# Sequential Substitutions in a Minibinder against a Histidine Phosphatase Family Protein

The target is a histidine phosphatase family protein from Chitinophaga.

Target sequence: MRLYPVLCVFVLLAACKPKPPQRQPVPVSEDTTFLTGTFYVVRHAERFPGADTCLTPEGFKRAGFLYERLKNAHLDKIYLTPYLRSIQTADSLRIKLHLDTCFYKADTTGESLIYEITRHGDWGKRLLIIGHSNTLVPLLHSLRARPHMAALGEHEYDWLFIVRKTSAGSSLTEDCYP

Starting binder sequence: QIDELTPPERYLFRFISRRTGALIAAGKASPAQIELYRSAQAVEAGRRGAVERFLEILKRFFAANPDDDFD

Backbone model:
Amino acid sequence: MRLYPVLCVFVLLAACKPKPPQRQPVPVSEDTTFLTGTFYVVRHAERFPGADTCLTPEGFKRAGFLYERLKNAHLDKIYLTPYLRSIQTADSLRIKLHLDTCFYKADTTGESLIYEITRHGDWGKRLLIIGHSNTLVPLLHSLRARPHMAALGEHEYDWLFIVRKTSAGSSLTEDCYP
Amino acid sequence: QIDELTPPERYLFRFISRRTGALIAAGKASPAQIELYRSAQAVEAGRRGAVERFLEILKRFFAANPDDDFD
């Protein structure tokens, strides 16, 4: 009729020693405290069709607009893909402000930008990033910024994305220039 | 191991693992992306010497010439 309650109690006490409730462990979330700085992100300016072509007259005018927009932004460095169109888009800023440049590989993942900023010790800096219509959104995602579009249109050369990242948080501004 | 990576290296490692894993599943990853992903998997698995190999493969991957399909 009845079990031996003493044996059950000892077994329960020995087997059921409570652990403190494990709060959802702080996931080993990616340590992103390094991911800081101010990033000005644009597509290269208008260029002639072809493999590695120069800017059009409209493209050089746009590069001038970029200079006027960013000459007082206190840029520390310019990140370029190794294409003539990327280099020429930044030339007024580079030459007139005596800015250093770094190359990064164009990709659709945003990985090369993160690698190169890390390798050059450029976290926490004010950087101009020149990319391509199909690389800009991945670049912004790699910086933990989410613009409203999935990609830039073929003829959209006037977007200026500004990513600000501090220990307190981050923001994305979707602007244009001129 | 993963703790041998600096914080930005760990960020990149995890970003590659998530993004390239999805590309592989969709059949869209390049051979170079597959090589990089597999080196990251070896780090995750704790294989001997995997971090050194991952960092070396990473360096080669980003030194390669870009695809000219970008606009």

Nothing here was tested at the bench: structures and binding outcomes alike were computed by a model.

1. It was through Arg19 to Asp that the binder was modified in this trial, and its predicted affinity for the target fell sharply. The parent, here the starting design, was retained. Arg19, on the binder's first helix, made only light contact with the target's Thr108, Thr109 and Glu111. No reliable placement was obtained for Asp19. An acidic side chain near the target's acidic Glu111 would be expected to repel it, which may explain the loss.

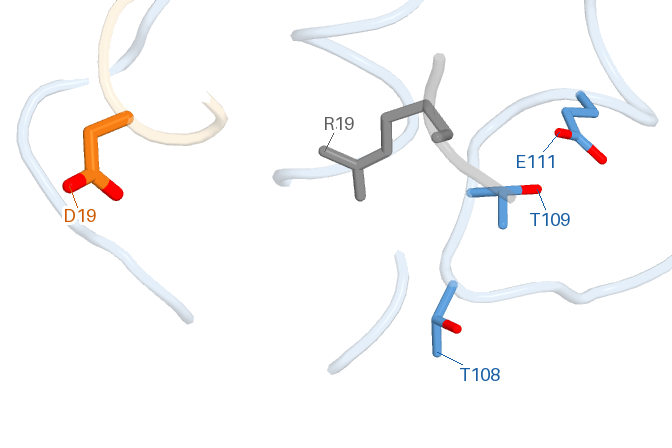
Close-up of Arg19 to Asp laid onto the parent's pose, with the old side chain gray, the new one orange and the target's Thr108, Thr109 and Glu111 blue. The close-ups each come from a single predicted structure, whose polar contacts are dashed; some don't hold up in repeat predictions, and the text doesn't count them.

2. For the Pro66 to Asp variant, binding to the target probably deteriorated, and the parent stayed in place. Pro66 lies in the binder's C-terminal loop, where it rested against the target's Pro82 and Tyr83. The model did not settle on a position for Asp66. A small nonpolar surface had been exchanged for a charged one, a poor match, by inference, for a proline and an aromatic ring.

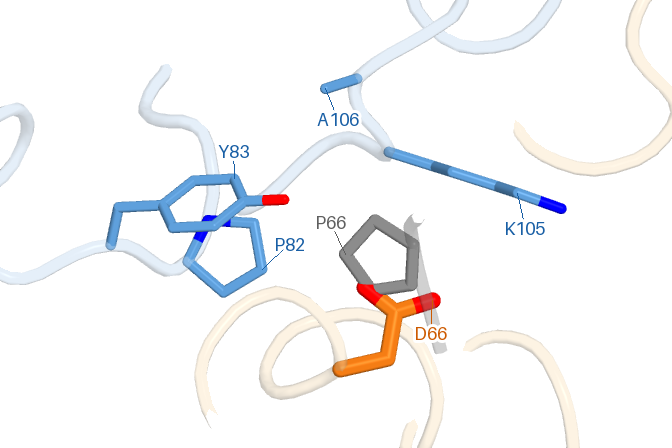
Close-up of Pro66 to Asp laid onto the parent's pose, with the target's Pro82, Tyr83, Lys105 and Ala106 drawn.

3. The interaction made by the Pro7 to Trp variant was predicted to lose strength against the parent, which was kept. Pro7, near the start of the binder's first helix, packed against the target's Asp31. The contacts of Trp7 could not be assigned with confidence. Tryptophan is much larger than proline, and its bulk may have been hard to accommodate here.

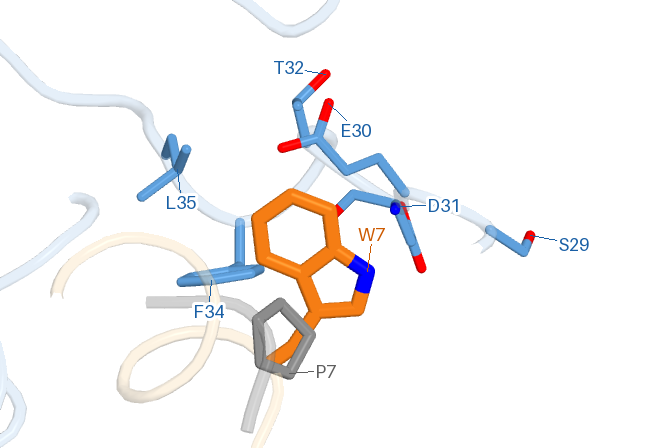
Close-up of Pro7 to Trp, with the target's Ser29, Glu30, Asp31, Thr32, Phe34 and Leu35 drawn.

4. The predicted effect of Pro8 to Ile on target engagement was a reduction relative to the parent, so the substitution was not carried forward. Pro8, also on the first helix, lay against the target's Phe34 and Thr118. The modelled position of Ile8 was too uncertain to interpret. Both side chains are nonpolar, so polarity does not account for the loss, and the contacts leave it unexplained.

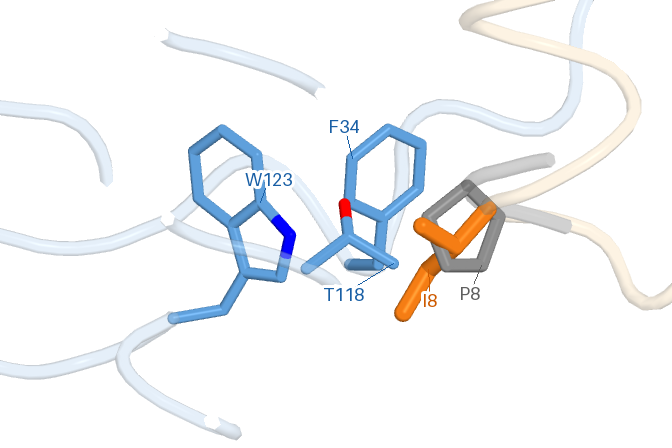
Close-up of Pro8 to Ile laid onto the parent's pose, with the target's Phe34, Thr118 and Trp123 drawn.

5. As a variant of the parent, Ile16 to Arg was predicted to be a much weaker binder of the target, and the parent was retained. Ile16, on the first helix, packed against the target's Glu111. Arginine carries a charge opposite to that of Glu111, yet no dependable pose emerged for Arg16. Perhaps the loss of a compact nonpolar side chain outweighed any benefit from charge.

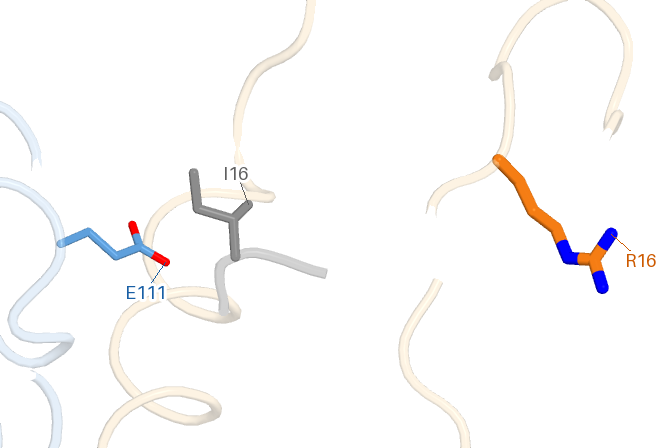
Close-up of Ile16 to Arg laid onto the parent's pose, with the target's Glu111 drawn.

6. Phe15 to Leu rendered the binder far less potent, by prediction, at binding the target, and the parent was unchanged. Phe15, on the first helix, packed against the target's Glu111 and Ser142. The contacts of Leu15 could not be read from the model with any certainty. Leucine is nonpolar too, but smaller and without an aromatic ring, so lost contact area is a plausible reason.

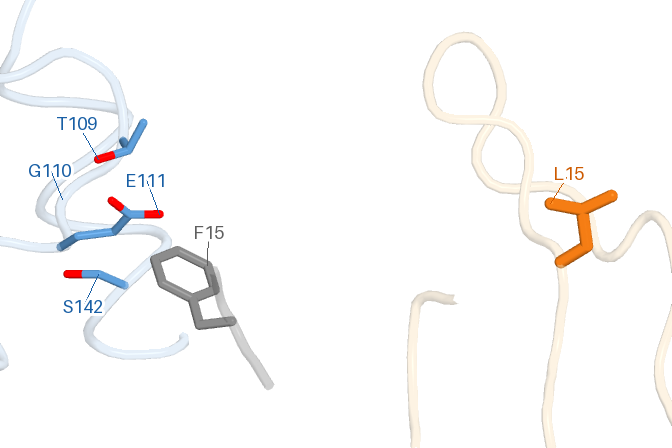
Close-up of Phe15 to Leu laid onto the parent's pose, with the target's Thr109, Gly110, Glu111 and Ser142 drawn.

7. It was through Lys59 to Arg that the binder was modified next, and its predicted affinity for the target held steady. The parent was nevertheless kept. Lys59, on the third helix, grazed the target's Tyr115, and Arg59 did the same, although the binder's modelled pose shifted. Both side chains are long and positively charged, which is consistent with the small effect.

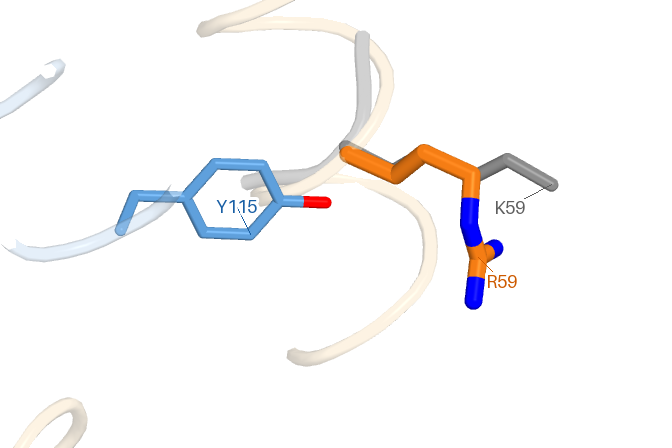
Close-up of Lys59 to Arg, with the target's Tyr115 drawn.

8. For the variant combining Pro7 to Glu with Arg19 to Ala, binding to the target probably deteriorated, and neither substitution was retained. In the parent, Pro7 packed against the target's Asp31, while Arg19 lightly met Thr108, Thr109 and Glu111. Neither new side chain was placed reliably. Glu7 would bring negative charge towards Asp31, and Ala19 removes a positive charge near Glu111. Either change could have contributed, and the trial cannot separate them.

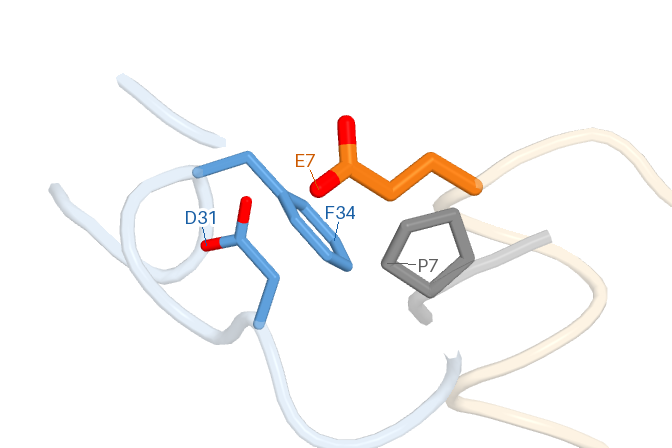
Close-up of Pro7 to Glu, from the variant that also carries Arg19 to Ala, with the target's Asp31 and Phe34 drawn.

9. The interaction made by the variant combining Phe62 to Met with Phe70 to Pro was predicted to gain strength over the parent, and this double variant became the new parent. On the third helix, Phe62 had packed against the target's Glu111, Ser112 and Tyr115; Met62 kept Glu111 and Tyr115. In the C-terminal loop, Phe70 had packed against Ala106, Asp107, His132 and Thr135, with a backbone hydrogen bond to Arg85; Pro70 packed against Tyr83, Ala106 and His132. The pose also shifted, and the binder's Asp71 lost its salt bridge with the target's Arg47. Credit cannot be divided between the two substitutions.

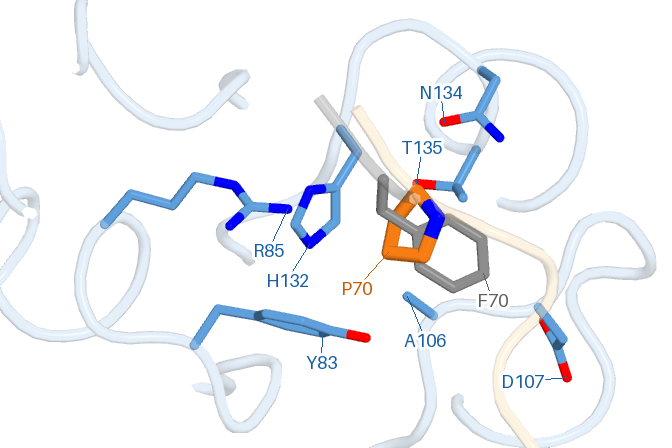
Close-up of Phe70 to Pro, from the variant that also carries Phe62 to Met, with the target's Tyr83, Arg85, Ala106, Asp107, His132, Asn134 and Thr135 drawn.

10. The predicted effect of Lys59 to Met on target engagement was comparable to that of the parent, which was kept. Met59, like Lys59 before it, made only slight contact with the target's Tyr115. Methionine is uncharged, so the positive charge at this position appears to matter little.

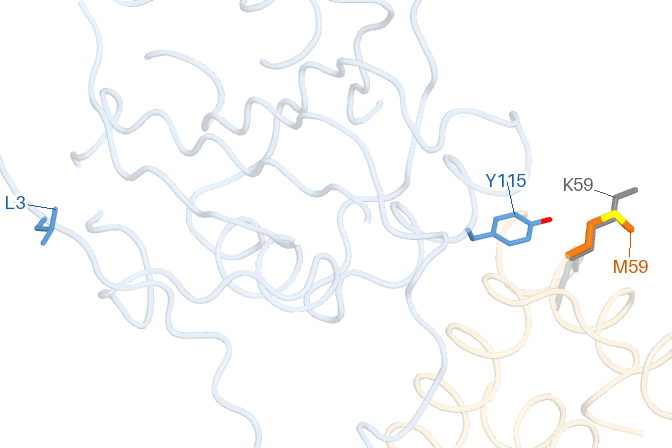
Close-up of Lys59 to Met, with the target's Leu3 and Tyr115 drawn.

11. As a variant of the parent, Glu9 to Asp was predicted to be a weaker binder of the target, and it was set aside. Residue 9, on the first helix, had no steady contact with the target before or after. Changes appeared nearby instead: the binder's Tyr11 lost its hydrogen bond to the backbone of the target's Ser142, while Phe15 gained packing against Ile114. Aspartate keeps the charge and is merely shorter, and these mixed changes do not clearly explain the result.

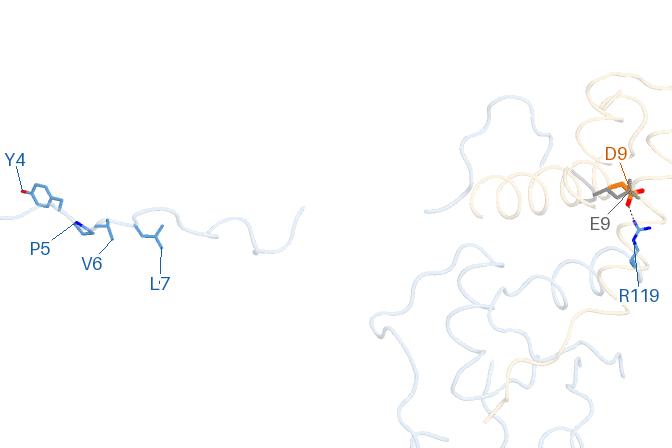
Close-up of Glu9 to Asp, with the target's Tyr4, Pro5, Val6, Leu7 and Arg119 drawn.

12. Leu5 to Lys rendered the binder far less potent, by prediction, at binding the target, and the parent was retained. Leu5 sits in the loop before the first helix and had no steady contact with the target. Lys5 had no trustworthy pose. A nonpolar side chain was replaced by a charged one, but the contacts do not show why the penalty was so large.

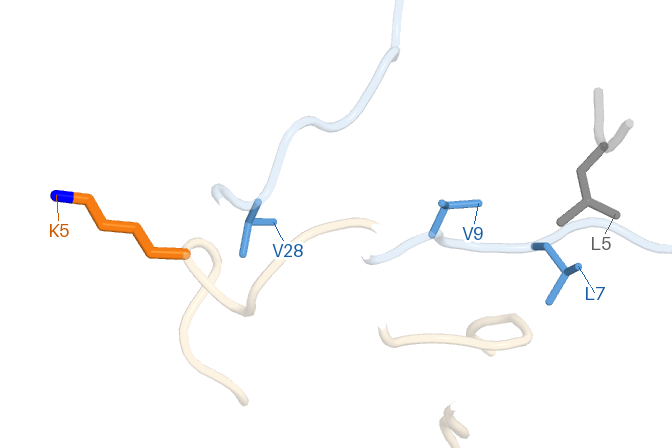
Close-up of Leu5 to Lys laid onto the parent's pose, with the target's Leu7, Val9 and Val28 drawn.

13. It was through Asn65 to Pro that the binder was modified in this trial, and its predicted affinity for the target rose markedly. The variant became the new parent. Asn65, in the loop after the third helix, had made a backbone hydrogen bond to the target's Lys105, whereas Pro65 only brushed that residue. Backbone hydrogen bonds to Lys105 came instead from the binder's Phe61 and Ala64, while the one from Ala63 was lost. Met62 regained packing against Ser112, but Asp67 lost its contacts with Tyr83. This exchange does not by itself account for so large a gain.

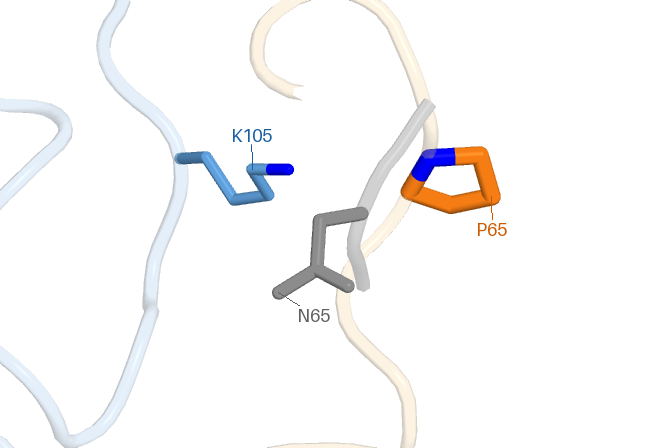
Close-up of Asn65 to Pro, with the old binder laid onto the new pose and the target's Lys105 drawn.

14. For the Lys59 to Tyr variant, binding to the target probably deteriorated, and the parent was kept. Tyr59 touched the target's Tyr115 as lightly as Lys59 had. Since uncharged methionine had been tolerated here, loss of charge is an unlikely cause; the bulky aromatic ring may be less suitable, though the contacts do not show it.

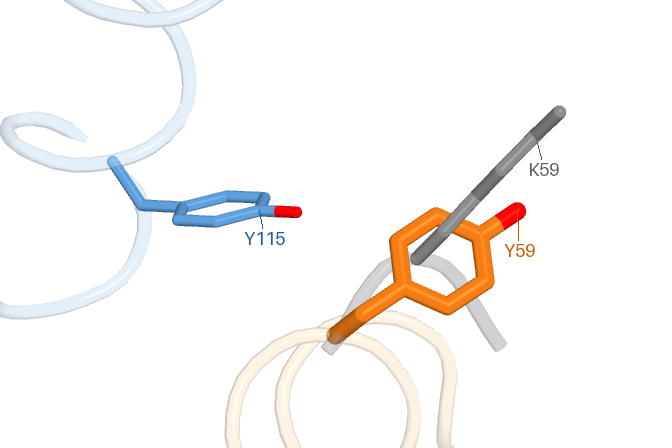
Close-up of Lys59 to Tyr, with the target's Tyr115 drawn.

15. The interaction made by the Gln33 to Arg variant was predicted to gain strength over the parent, and the variant became the new parent. Gln33, on the second helix, had no steady contact with the target. Arg33 formed a salt bridge with Glu111, an attraction between opposite charges that plausibly contributed. Elsewhere, the binder's Phe15 gained packing against Ile114, while Tyr11 gained Leu35 but lost Thr32 and Ile114.

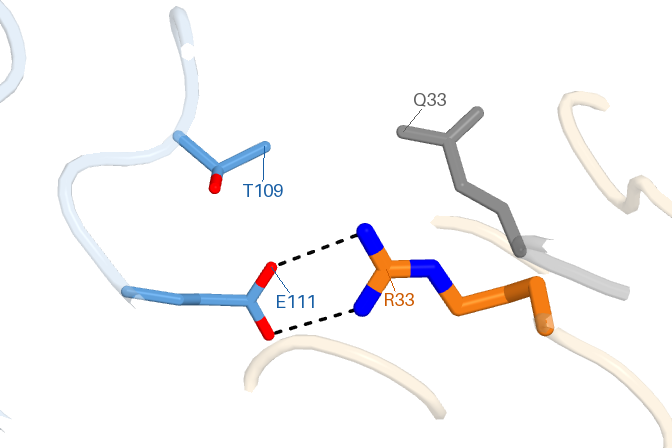
Close-up of Gln33 to Arg, with the target's Thr109 and Glu111 drawn.

16. The predicted effect of Asp71 to Gln on target engagement was comparable to that of the parent, which was retained. Asp71, at the binder's C-terminus, formed a salt bridge with the target's Arg43 and hydrogen bonds with His44, Arg85, His132, Ser133 and Asn134. Gln71, being uncharged, lost the salt bridge but kept backbone hydrogen bonds to His44 and Asn134 and gained one to Arg43. The contacts do not explain why so much could be lost at so little predicted cost.

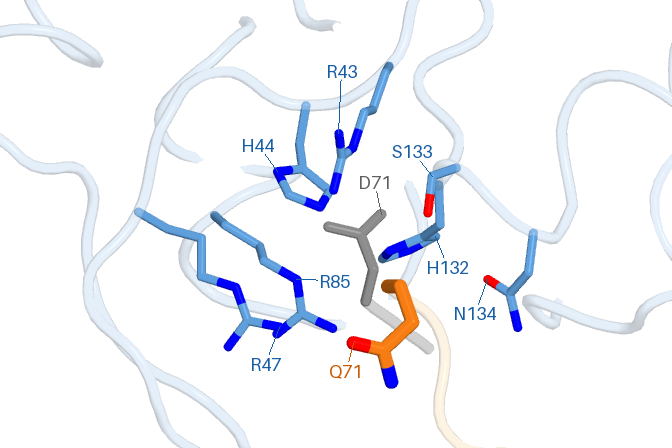
Close-up of Asp71 to Gln, with the target's Arg43, His44, Arg47, Arg85, His132, Ser133 and Asn134 drawn.

17. As a variant of the parent, Arg19 to Asp was predicted to be a much weaker binder of the target, and it was not carried forward. In this parent, Arg19 packed against the target's Glu111 and hydrogen-bonded to the backbone of Thr109. Asp19 instead placed a like charge close to Glu111. Repulsion there probably contributed, even though the binder's Glu9 gained a salt bridge with the target's Arg23.

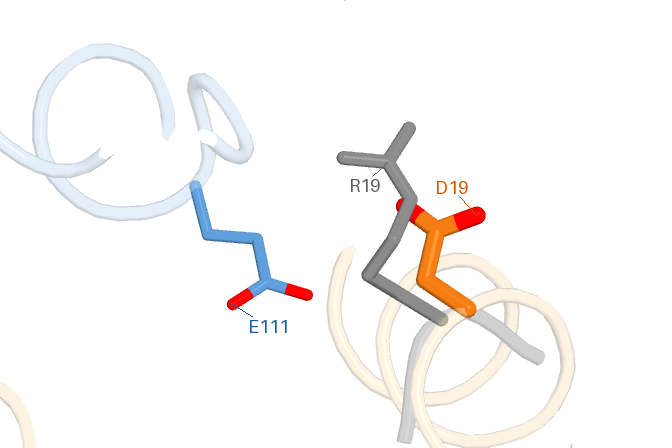
Close-up of Arg19 to Asp, with the old binder laid onto the new pose and the target's Glu111 drawn.

The overall best design was therefore the parent from trial 15, carrying Phe62 to Met, Phe70 to Pro, Asn65 to Pro and Gln33 to Arg. It was predicted to bind far better than the starting design.

Final binder sequence: QIDELTPPERYLFRFISRRTGALIAAGKASPARIELYRSAQAVEAGRRGAVERFLEILKRFMAAPPDDDPD

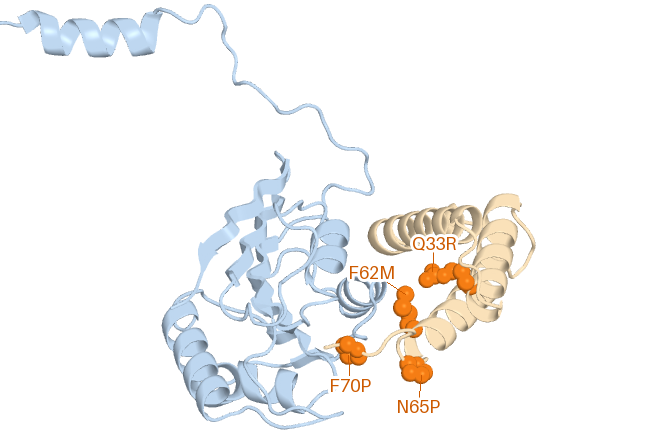
The whole final complex, with the target pale blue, the binder pale orange and the side chains that differ from the start shown as orange spheres.

What this target wants from a binder, so far as the predictions go, is a first helix with a nonpolar face and well-placed positive charge. They favor phenylalanine at 15 over leucine and isoleucine at 16 over arginine. Around the target's Glu111 they favor arginine at 19 and 33, and aspartate at 19 was strongly disfavored in two different parents. Opposite charge helps only in the right place, as arginine at 16 showed.

Proline is favored at 7 and 8: tryptophan at 7 and isoleucine at 8 were both disfavored, as was glutamate at 7, though only alongside a change at 19. Leucine at 5 and glutamate at 9 are also best kept, despite lacking steady contacts of their own.

In the C-terminal segment, the predictions favor proline at 65 and 66, with aspartate at 66 to be avoided. Methionine at 62 and proline at 70 are supported only as a pair. Position 59 tolerates lysine, arginine or methionine but not, it seems, tyrosine, and position 71 accepts aspartate or glutamine. The binder's Tyr11 and Leu12 also pack against the target, but neither was varied, so their importance remains an open question.